Scientist: The target is a RICIN domain-containing protein from Streptomyces, possibly just one domain of it, and the binder is an 85-residue minibinder.

Target sequence: MSDTSDADTKTSSDKVVADSKDGTVAGRTLTGLQSGKCLSGGSAGALLTIRTCDGAADQRWDFRPDGTARSLGLCMDLVGASKDNGTAIRVAACTGAAAQQFHLNATEDLVAQYAAKCVDVYDRRSADGTRAVLWPCTGAANQTWTRQ

Starting design: QREEEERRLEQDLRYLFLMMQNVLEDLRDANGGEAARAIRRYLRKFLRLMRAAGKVSAELRRRARRIYRRILRRVREFERRRRRR

In silico complex, binder last:
Amino acid sequence: MSDTSDADTKTSSDKVVADSKDGTVAGRTLTGLQSGKCLSGGSAGALLTIRTCDGAADQRWDFRPDGTARSLGLCMDLVGASKDNGTAIRVAACTGAAAQQFHLNATEDLVAQYAAKCVDVYDRRSADGTRAVLWPCTGAANQTWTRQ
Amino acid sequence: QREEEERRLEQDLRYLFLMMQNVLEDLRDANGGEAARAIRRYLRKFLRLMRAAGKVSAELRRRARRIYRRILRRVREFERRRRRR
């Protein structure tokens, strides 16, 4: 009811839970084993990177029953629906597309099911701003994610 | 409870087996050192899951051991094919 009179369409706060009454943002952090840093999204279209864990909402990931991984209401997404090694990973509006299916498995691989490949911190780097890209699963620490 | 934990671990083991098949396919053209390291990491991770499965039930441990043997068979076949190339 309270949403009908405040038709401010410039913010996307209606789609995120940042203004929830309890102040809780949905989801948990994904900390890279090698870097100790958090997988980070952003606004729509933002490429995923690692960044020092700072509690920000764009570092929280909600794995949904429909197979999507969501941050601020946006879905983890393979850019261009590509399966190629090195494909950029972004957050985007949730569409139901197969390129938005991501699964964190029991061996802590973050798997992009569409490509049967893993979310990989580029070139094993640990610096803030290092991109996460699609890469064959290797089991290495730069592809290992602890949910916290 | 116990049954739900067992179901979850069983699902995890099936996913790991499927993932290993994809990993071996992707490693077909990798150099031997890269392939060997990835295989070793995943075998260690599988052994960890197998030990966890054994703490839940003896039946789940037996299922995990069967999957592990199938993974080892696939790894041996992969190694043979790479030598013939």
């Amino acid at each position: 009811m309270s949403d009908t009179s405040d038709a401010d369409t410039k913010t996307s706060s209606d789609k995120v839970v940042a203004d929830s009454k309890d102040g809780t943002v949905a989801g948990r952090t994904l900390t890279g084993l090698q870097s100790g840093k958090c997988l980070s999204g952003g606004s729509a279209g933002a490429l995923l990177t690692i960044r020092t864990c700072d509690g920000a909402a764009d570092q929280r990931w909600d794995f949904r029953p429909d197979g999507t991984a969501r941050s601020l209401g946006l879905c983890m997404d393979l850019v261009g629906a590509s399966k190629d090694n090195g494909t950029a990973i972004r957050v985007a509006a949730c569409t139901g597309a197969a390129a938005q299916q991501f699964h964190l498995n029991a061996t802590e691989d973050l798997v992009a099911q569409y490509a049967a490949k893993c979310v990989d911190v580029y070139d094993r780097r640990s610096a803030d701003g290092t991109r996460a890209v699609l890469w064959p699963c290797t089991g290495a620490a730069n592809q290992t994610w602890t949910r916290q | 409870q116990r049954e739900e934990e067992e179901r979850r671990l069983e699902q995890d083991l099936r996913y790991l087996f499927l993932m290993m098949q994809n990993v071996l396919e992707d490693l077909r053209d990798a150099n031997g050192g890269e392939a060997a390291r990835a295989i070793r990491r995943y075998l260690r991770k599988f052994l960890r899951l197998m030990r966890a499965a054994g703490k839940v039930s003896a039946e789940l441990r037996r299922r995990a051991r069967r999957i592990y043997r199938r993974i080892l068979r696939r790894v041996r076949e992969f190694e043979r094919r790479r030598r013939r190339r």

How does the binder sit?

Colleague: Every structure and binding outcome we discuss is a computational prediction, with nothing measured. Two binder helices lie across the target's strands and loops. On helix 1, D12 meets target A106, Y15 meets H103, L16 meets T107 and N22 meets A116. M19 rests against D109 and C137, V23 against C137, and D26 against P136.

On helix 2, binder A38, R41 and Y42 line the target loop around T138, and L49 touches A106 and T107. Binder K45 forms a salt bridge with target D109 and hydrogen bonds to T144 and the backbones of T107 and G139.

Scientist: Y15K/D26S replaces the helix 1 residues against target H103 and P136. Does predicted binding get worse or better?

Colleague: Much worse, most likely. The design has no reliable pose. Losing the aromatic ring beside H103 could matter, but so could shortening D26.

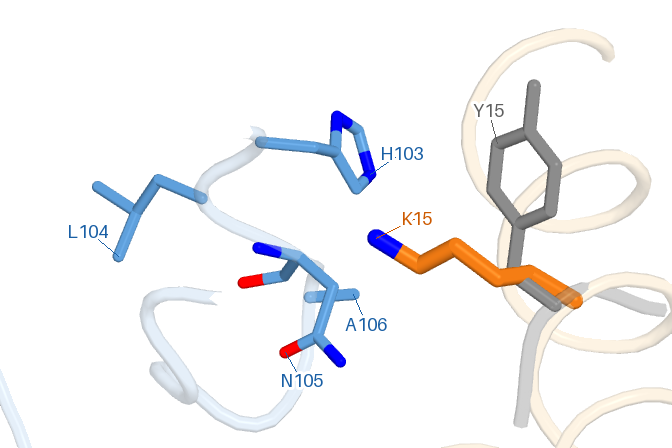
Y15K laid onto the earlier pose near target H103 and N105, with the old side chain gray, the new one orange and target residues blue. Here and below, any dashes link polar atoms that lie close in one sampled model; only those that persist from model to model count as bonds in the text.

Scientist: Q11L/L18P changes two helix 1 residues with no lasting target contact. Does it leave binding unchanged?

Colleague: No, predicted binding goes up, and this becomes the best design so far. Neither new residue makes a steady contact. Binder F46 reaches target T107, while L49 leaves it and K45 loses its salt bridge. Proline can bend a helix, so the effect may be indirect, but the contacts don't explain it.

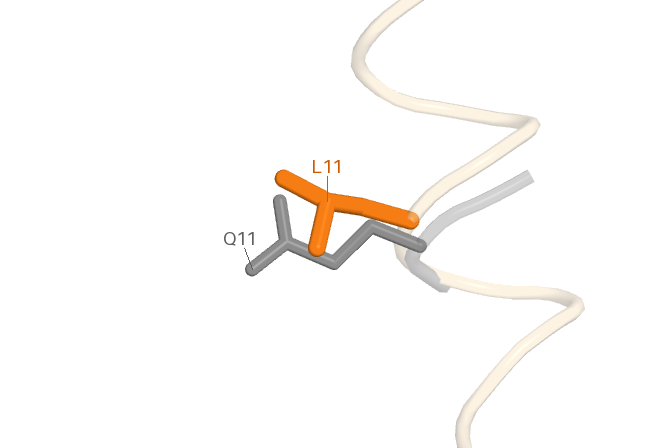
Q11L, with the old binder laid onto the new pose and no target residue close enough to draw.

Scientist: Q1S alters the loop at the binder's tip, where glutamine has no regular partner. Should it be avoided?

Colleague: Not necessarily; it's predicted to be about neutral. Serine finds no partner either, which probably explains that. We keep Q1.

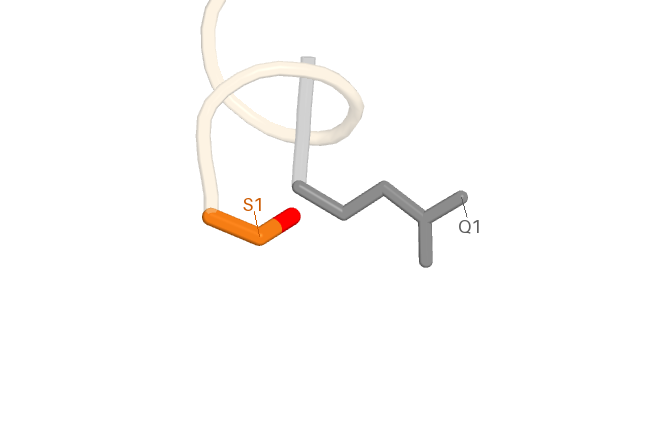
Q1S, with no target residue close enough to draw.

Scientist: Binder R41 hydrogen bonds to the target's T138 backbone and touches G139 and A140, close to the like charge of R124. R61, on helix 3, makes no steady contact. Is binding worse or better with R41G/R61A?

Colleague: Far worse, most likely, with no convincing placement. Lost loop contacts or a less stable binder could be responsible, and this pair can't tell us which.

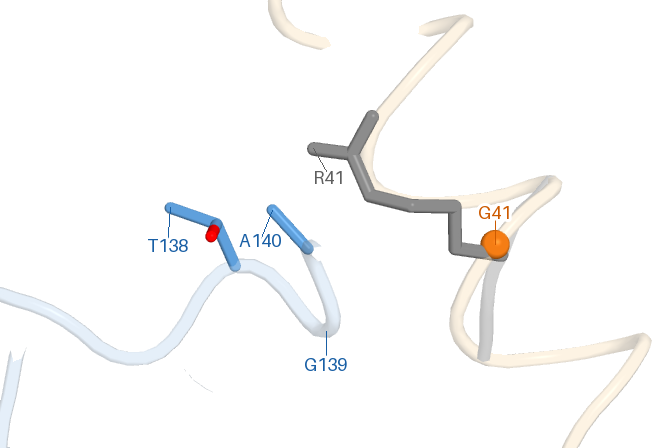
R41G laid onto the earlier pose, beside target T138, G139 and A140.

Scientist: Does R41K alone, at that same contact with the T138 loop, leave binding unchanged?

Colleague: No, predicted binding falls sharply, and the pose becomes uncertain. Lysine keeps the positive charge but lacks arginine's broad hydrogen-bonding group. It may keep the repulsion from target R124 without the compensating contacts.

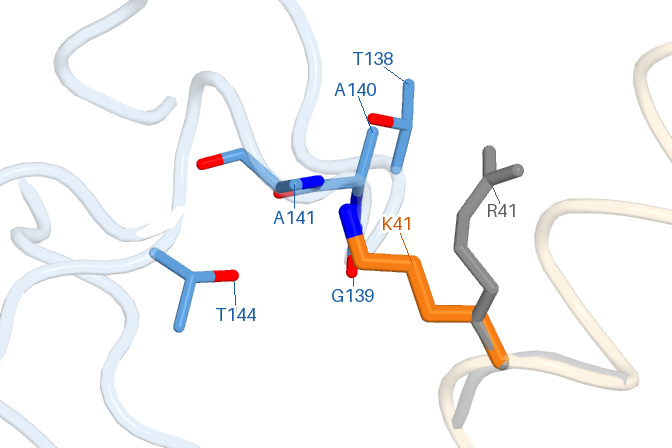
R41K laid onto the earlier pose, near target T138, G139 and A140.

Scientist: R14K/R41G removes that loop-binding arginine and changes R14, which has no stable contact from helix 1. Should it be avoided?

Colleague: No, it boosts predicted binding, and both mutations carry forward. Neither new residue holds the target, but the binder shifts. L11 meets target H103, and D12 now touches N105 and hydrogen bonds to the A106 backbone. Binder A38 leaves T138, and Y42 loses a hydrogen bond to D109. Removing a charge near R124 may help, yet R41G fared badly alongside R61A, so the accompanying mutation seems to matter.

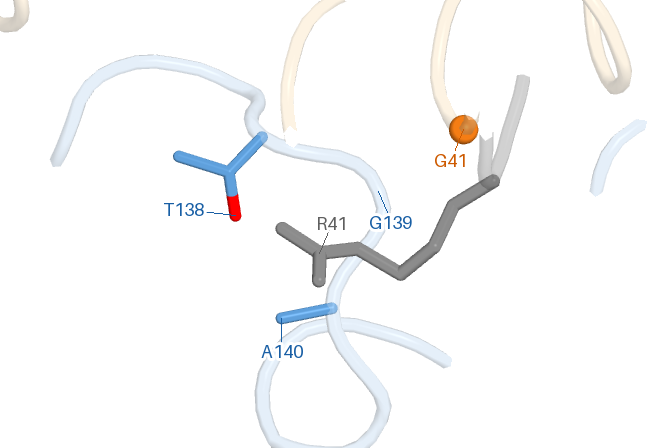
R41G beside target T138, G139 and A140.

Scientist: In this pose, binder K45 again pairs with target D109, and hydrogen bonds to T144 and the T107 backbone. Is K45Y worse or better?

Colleague: Much worse, most likely. Tyrosine touches T107 and hydrogen bonds to N105, but lysine's polar links are gone. Binder M19 also loses target V111, and V23 loses C137. This site appears to need a positive charge on a slender side chain.

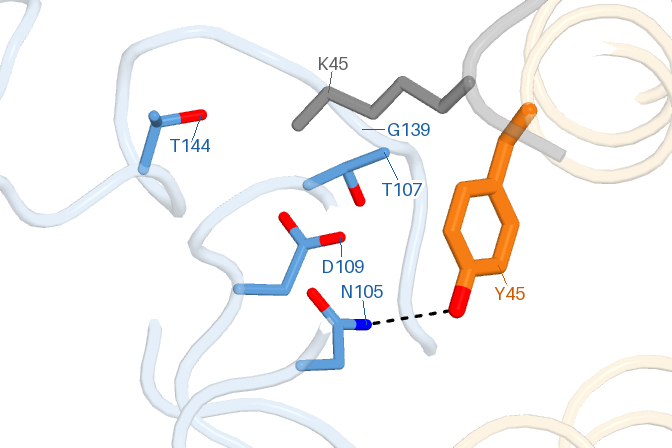
K45Y among target N105, T107, D109, G139 and T144.

Scientist: Binder Y15 now lies against target H103 and Q113, and P18 against A116. Does Y15L/P18V leave binding unchanged?

Colleague: No, modelled binding drops a long way. The binder moves, putting L15 against V111 and C137 and leaving V18 without a steady partner. D12 trades its bond to the A106 backbone for one to H103. The ring and the proline may help position helix 1, though their effects aren't separated here.

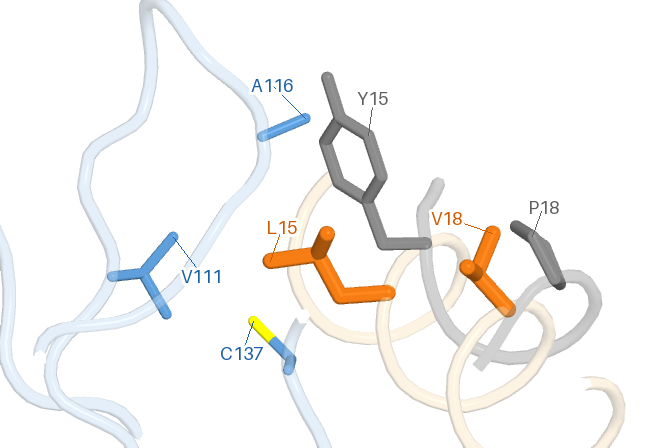
Y15L/P18V near target V111, A116 and C137, with the old binder laid onto the new pose.

Scientist: Binder D12 touches target N105 and bonds to the A106 backbone, while D26 rests on P136. Should D12L/D26S be avoided?

Colleague: Yes, predicted binding drops steeply, and no dependable pose emerges. Leucine's side chain cannot make that hydrogen bond, but D26S also appeared in an earlier poor design and could contribute.

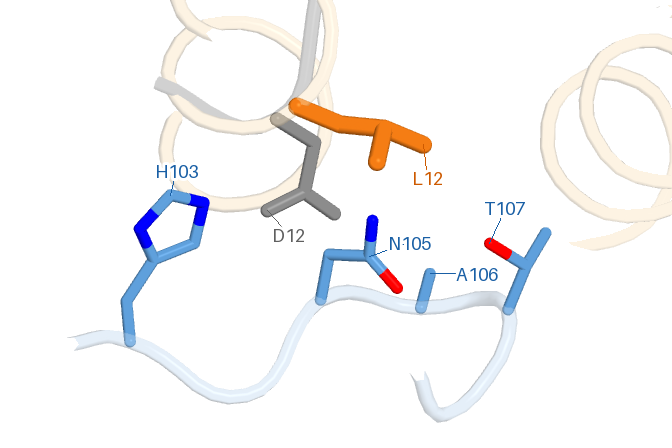
D12L laid onto the earlier pose, near target N105, A106 and T107.

Scientist: D12Q/Y15Q puts glutamines at the contacts with target N105 and A106, and with H103 and Q113. Worse or better?

Colleague: Far worse, most likely; the binder can't be placed with confidence. Glutamine can hydrogen bond, but it offers neither aspartate's short, charged group nor tyrosine's flat ring. Polarity alone seems insufficient for this pair.

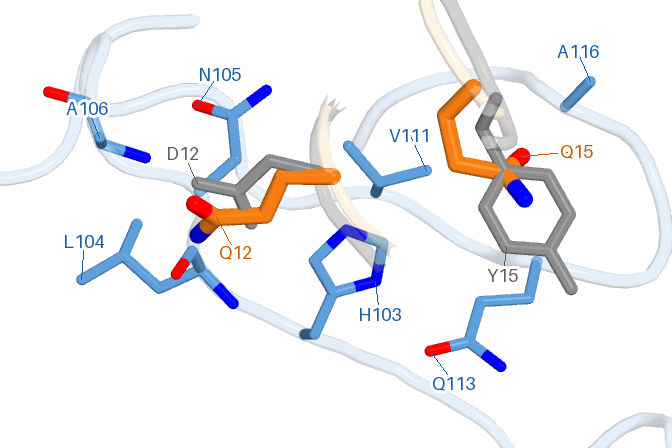
D12Q/Y15Q laid onto the earlier pose, near target H103, N105, A106 and Q113.

Scientist: Does P18M, replacing the proline against target A116, leave binding unchanged?

Colleague: No, computed binding goes down heavily, with no trustworthy pose. Methionine is also nonpolar, so proline's compact shape or its effect on the helix may be what counts.

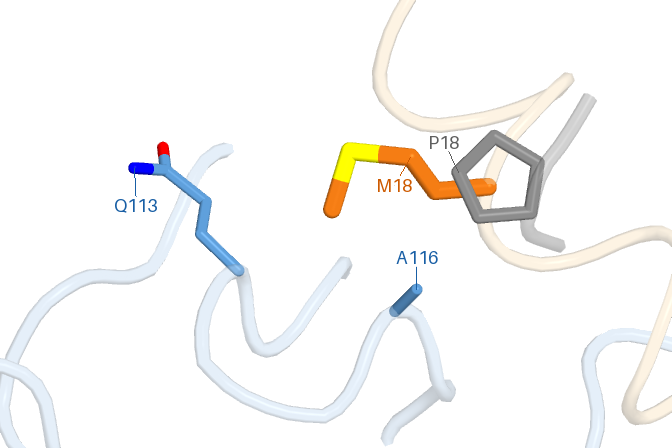
P18M laid onto the earlier pose, beside target Q113 and A116.

Scientist: D26F/K45Q changes the residue on target P136 and the lysine linked to D109, T107 and T144. Should it be avoided?

Colleague: Yes, expected binding falls greatly, and the placement is unresolved. Glutamine cannot form the salt bridge, which fits the K45Y result, although phenylalanine may share the blame.

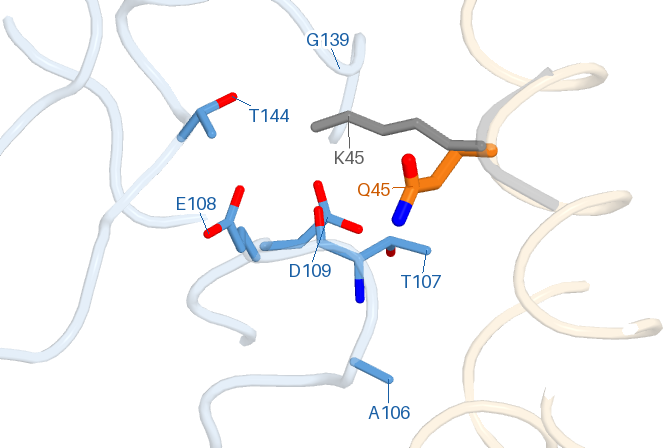
K45Q laid onto the earlier pose, near target T107, D109 and T144.

Scientist: Binder V23 sits against target P136 and C137, while Y42 now only grazes C137. Is V23I/Y42F worse or better?

Colleague: Much worse, most likely, again without a credible pose. The mutations merely add a methyl group and remove a hydroxyl, and the earlier contacts offer no clear explanation.

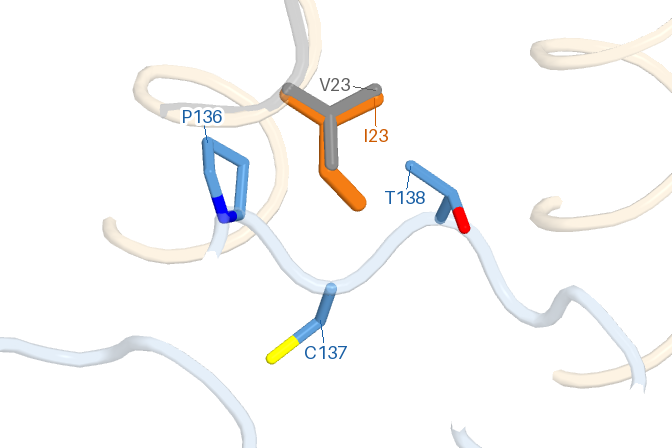
V23I laid onto the earlier pose, beside target P136, C137 and T138.

Scientist: Does V23L, at that same contact with P136 and C137, leave binding unchanged?

Colleague: No, predicted binding rises, making this the best design so far. Leucine lightly touches target P136, C137 and T138, and binder Y15 gains a hydrogen bond to Q113. Leucine branches farther from the backbone than valine or isoleucine and suits helices better, which may help helix 1 settle.

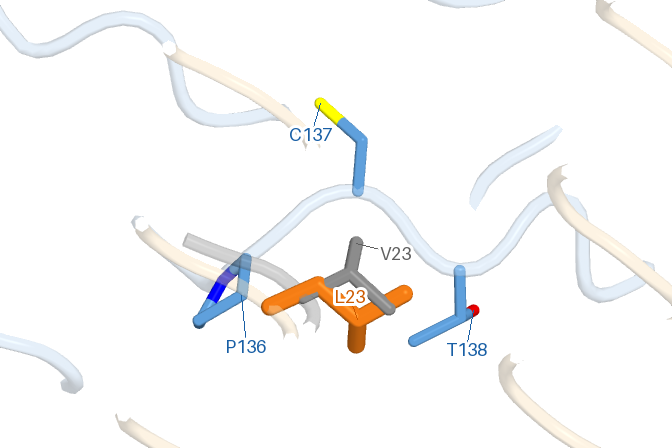
V23L beside target P136, C137 and T138.

Scientist: On helix 2, G33 has no steady contact, and Y42 brushes target C137 and T138. Should G33E/Y42A be avoided?

Colleague: No, it improves predicted binding, and we keep both mutations. The A42 backbone hydrogen bonds to the target's T138 backbone, and binder L49 moves from T107 to N105. Removing the ring may let the backbones approach. E33 has no lasting partner but could steady the helix, so neither mutation gets sole credit.

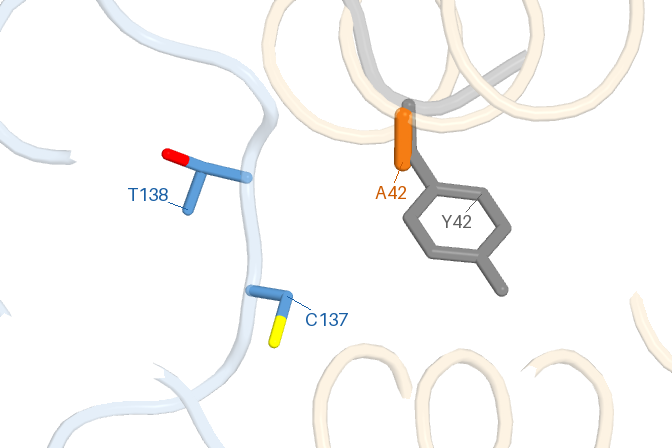
Y42A beside target C137 and T138.

Scientist: Y15V/K45F replaces the tyrosine on target H103 and Q113 and the lysine paired with D109. Worse or better?

Colleague: Far worse, most likely. V15 touches Q113 and A116, and F45 lies against T107, D109, C137 and G139. But the old side chains' hydrogen bonds and salt bridge vanish, as does A42's backbone bond. Nonpolar contact apparently cannot replace them.

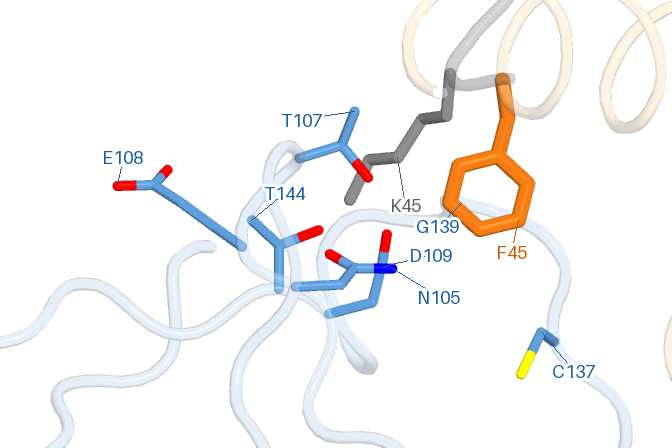
K45F among target T107, D109, C137 and G139.

Scientist: Binder D26 touches target P136 and now hydrogen bonds to N85, while A38 skims T138. Does D26W/A38S leave binding unchanged?

Colleague: Yes, roughly unchanged in the prediction, so it isn't adopted. W26 rests against target W135 and P136, and S38 still skims T138. The added aromatic contact may offset the lost hydrogen bond.

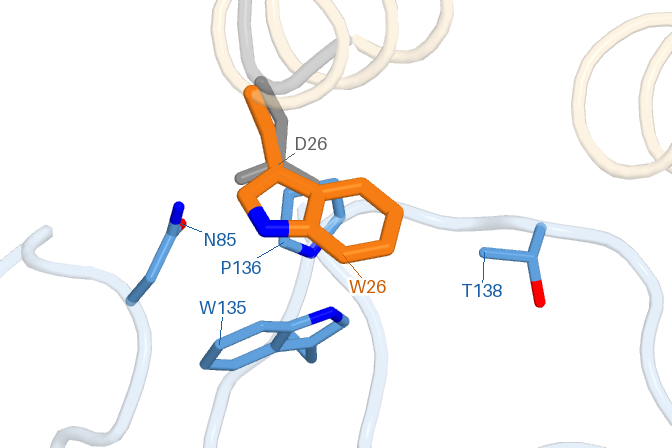
D26W near target N85, W135 and P136.

Scientist: Which design is best overall?

Colleague: The one carrying Q11L/R14K/L18P/V23L/G33E/R41G/Y42A. It is predicted to bind far better than the starting design, with a confidently modelled interface.

Final design: QREEEERRLELDLKYLFPMMQNLLEDLRDANGEEAARAIRGALRKFLRLMRAAGKVSAELRRRARRIYRRILRRVREFERRRRRR

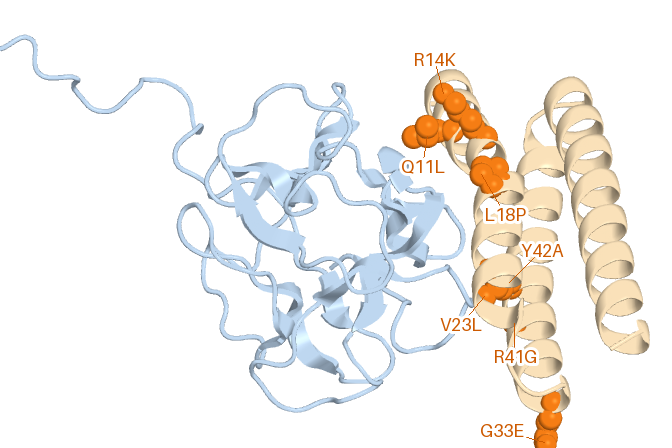
The final complex, with the target pale blue, the binder pale orange and side chains that differ from the start as orange spheres.

Scientist: What does this target want from a binder?

Colleague: On helix 1, the predictions favor D12 bonding to the target's A106 backbone, Y15's ring against H103 with a hydrogen bond to Q113, and compact P18 against A116. Nonpolar residues fill in around them: L11 at H103, M19 at V111, A116 and C137, and L23 at P136. Binder N22 bonds to the backbones of A115 and A116. Position 26 tolerates aspartate or, alongside A38S, tryptophan.

On helix 2, they favor positively charged K45 joining target D109, T107 and T144, with small residues at binder positions 41 and 42, though those gains came with other mutations.

They argue against tyrosine at 45, methionine at 18 and lysine at 41, each of which does badly alone. Every design replacing D12 or Y15 also does badly, but always with a second mutation, so that warning is less certain.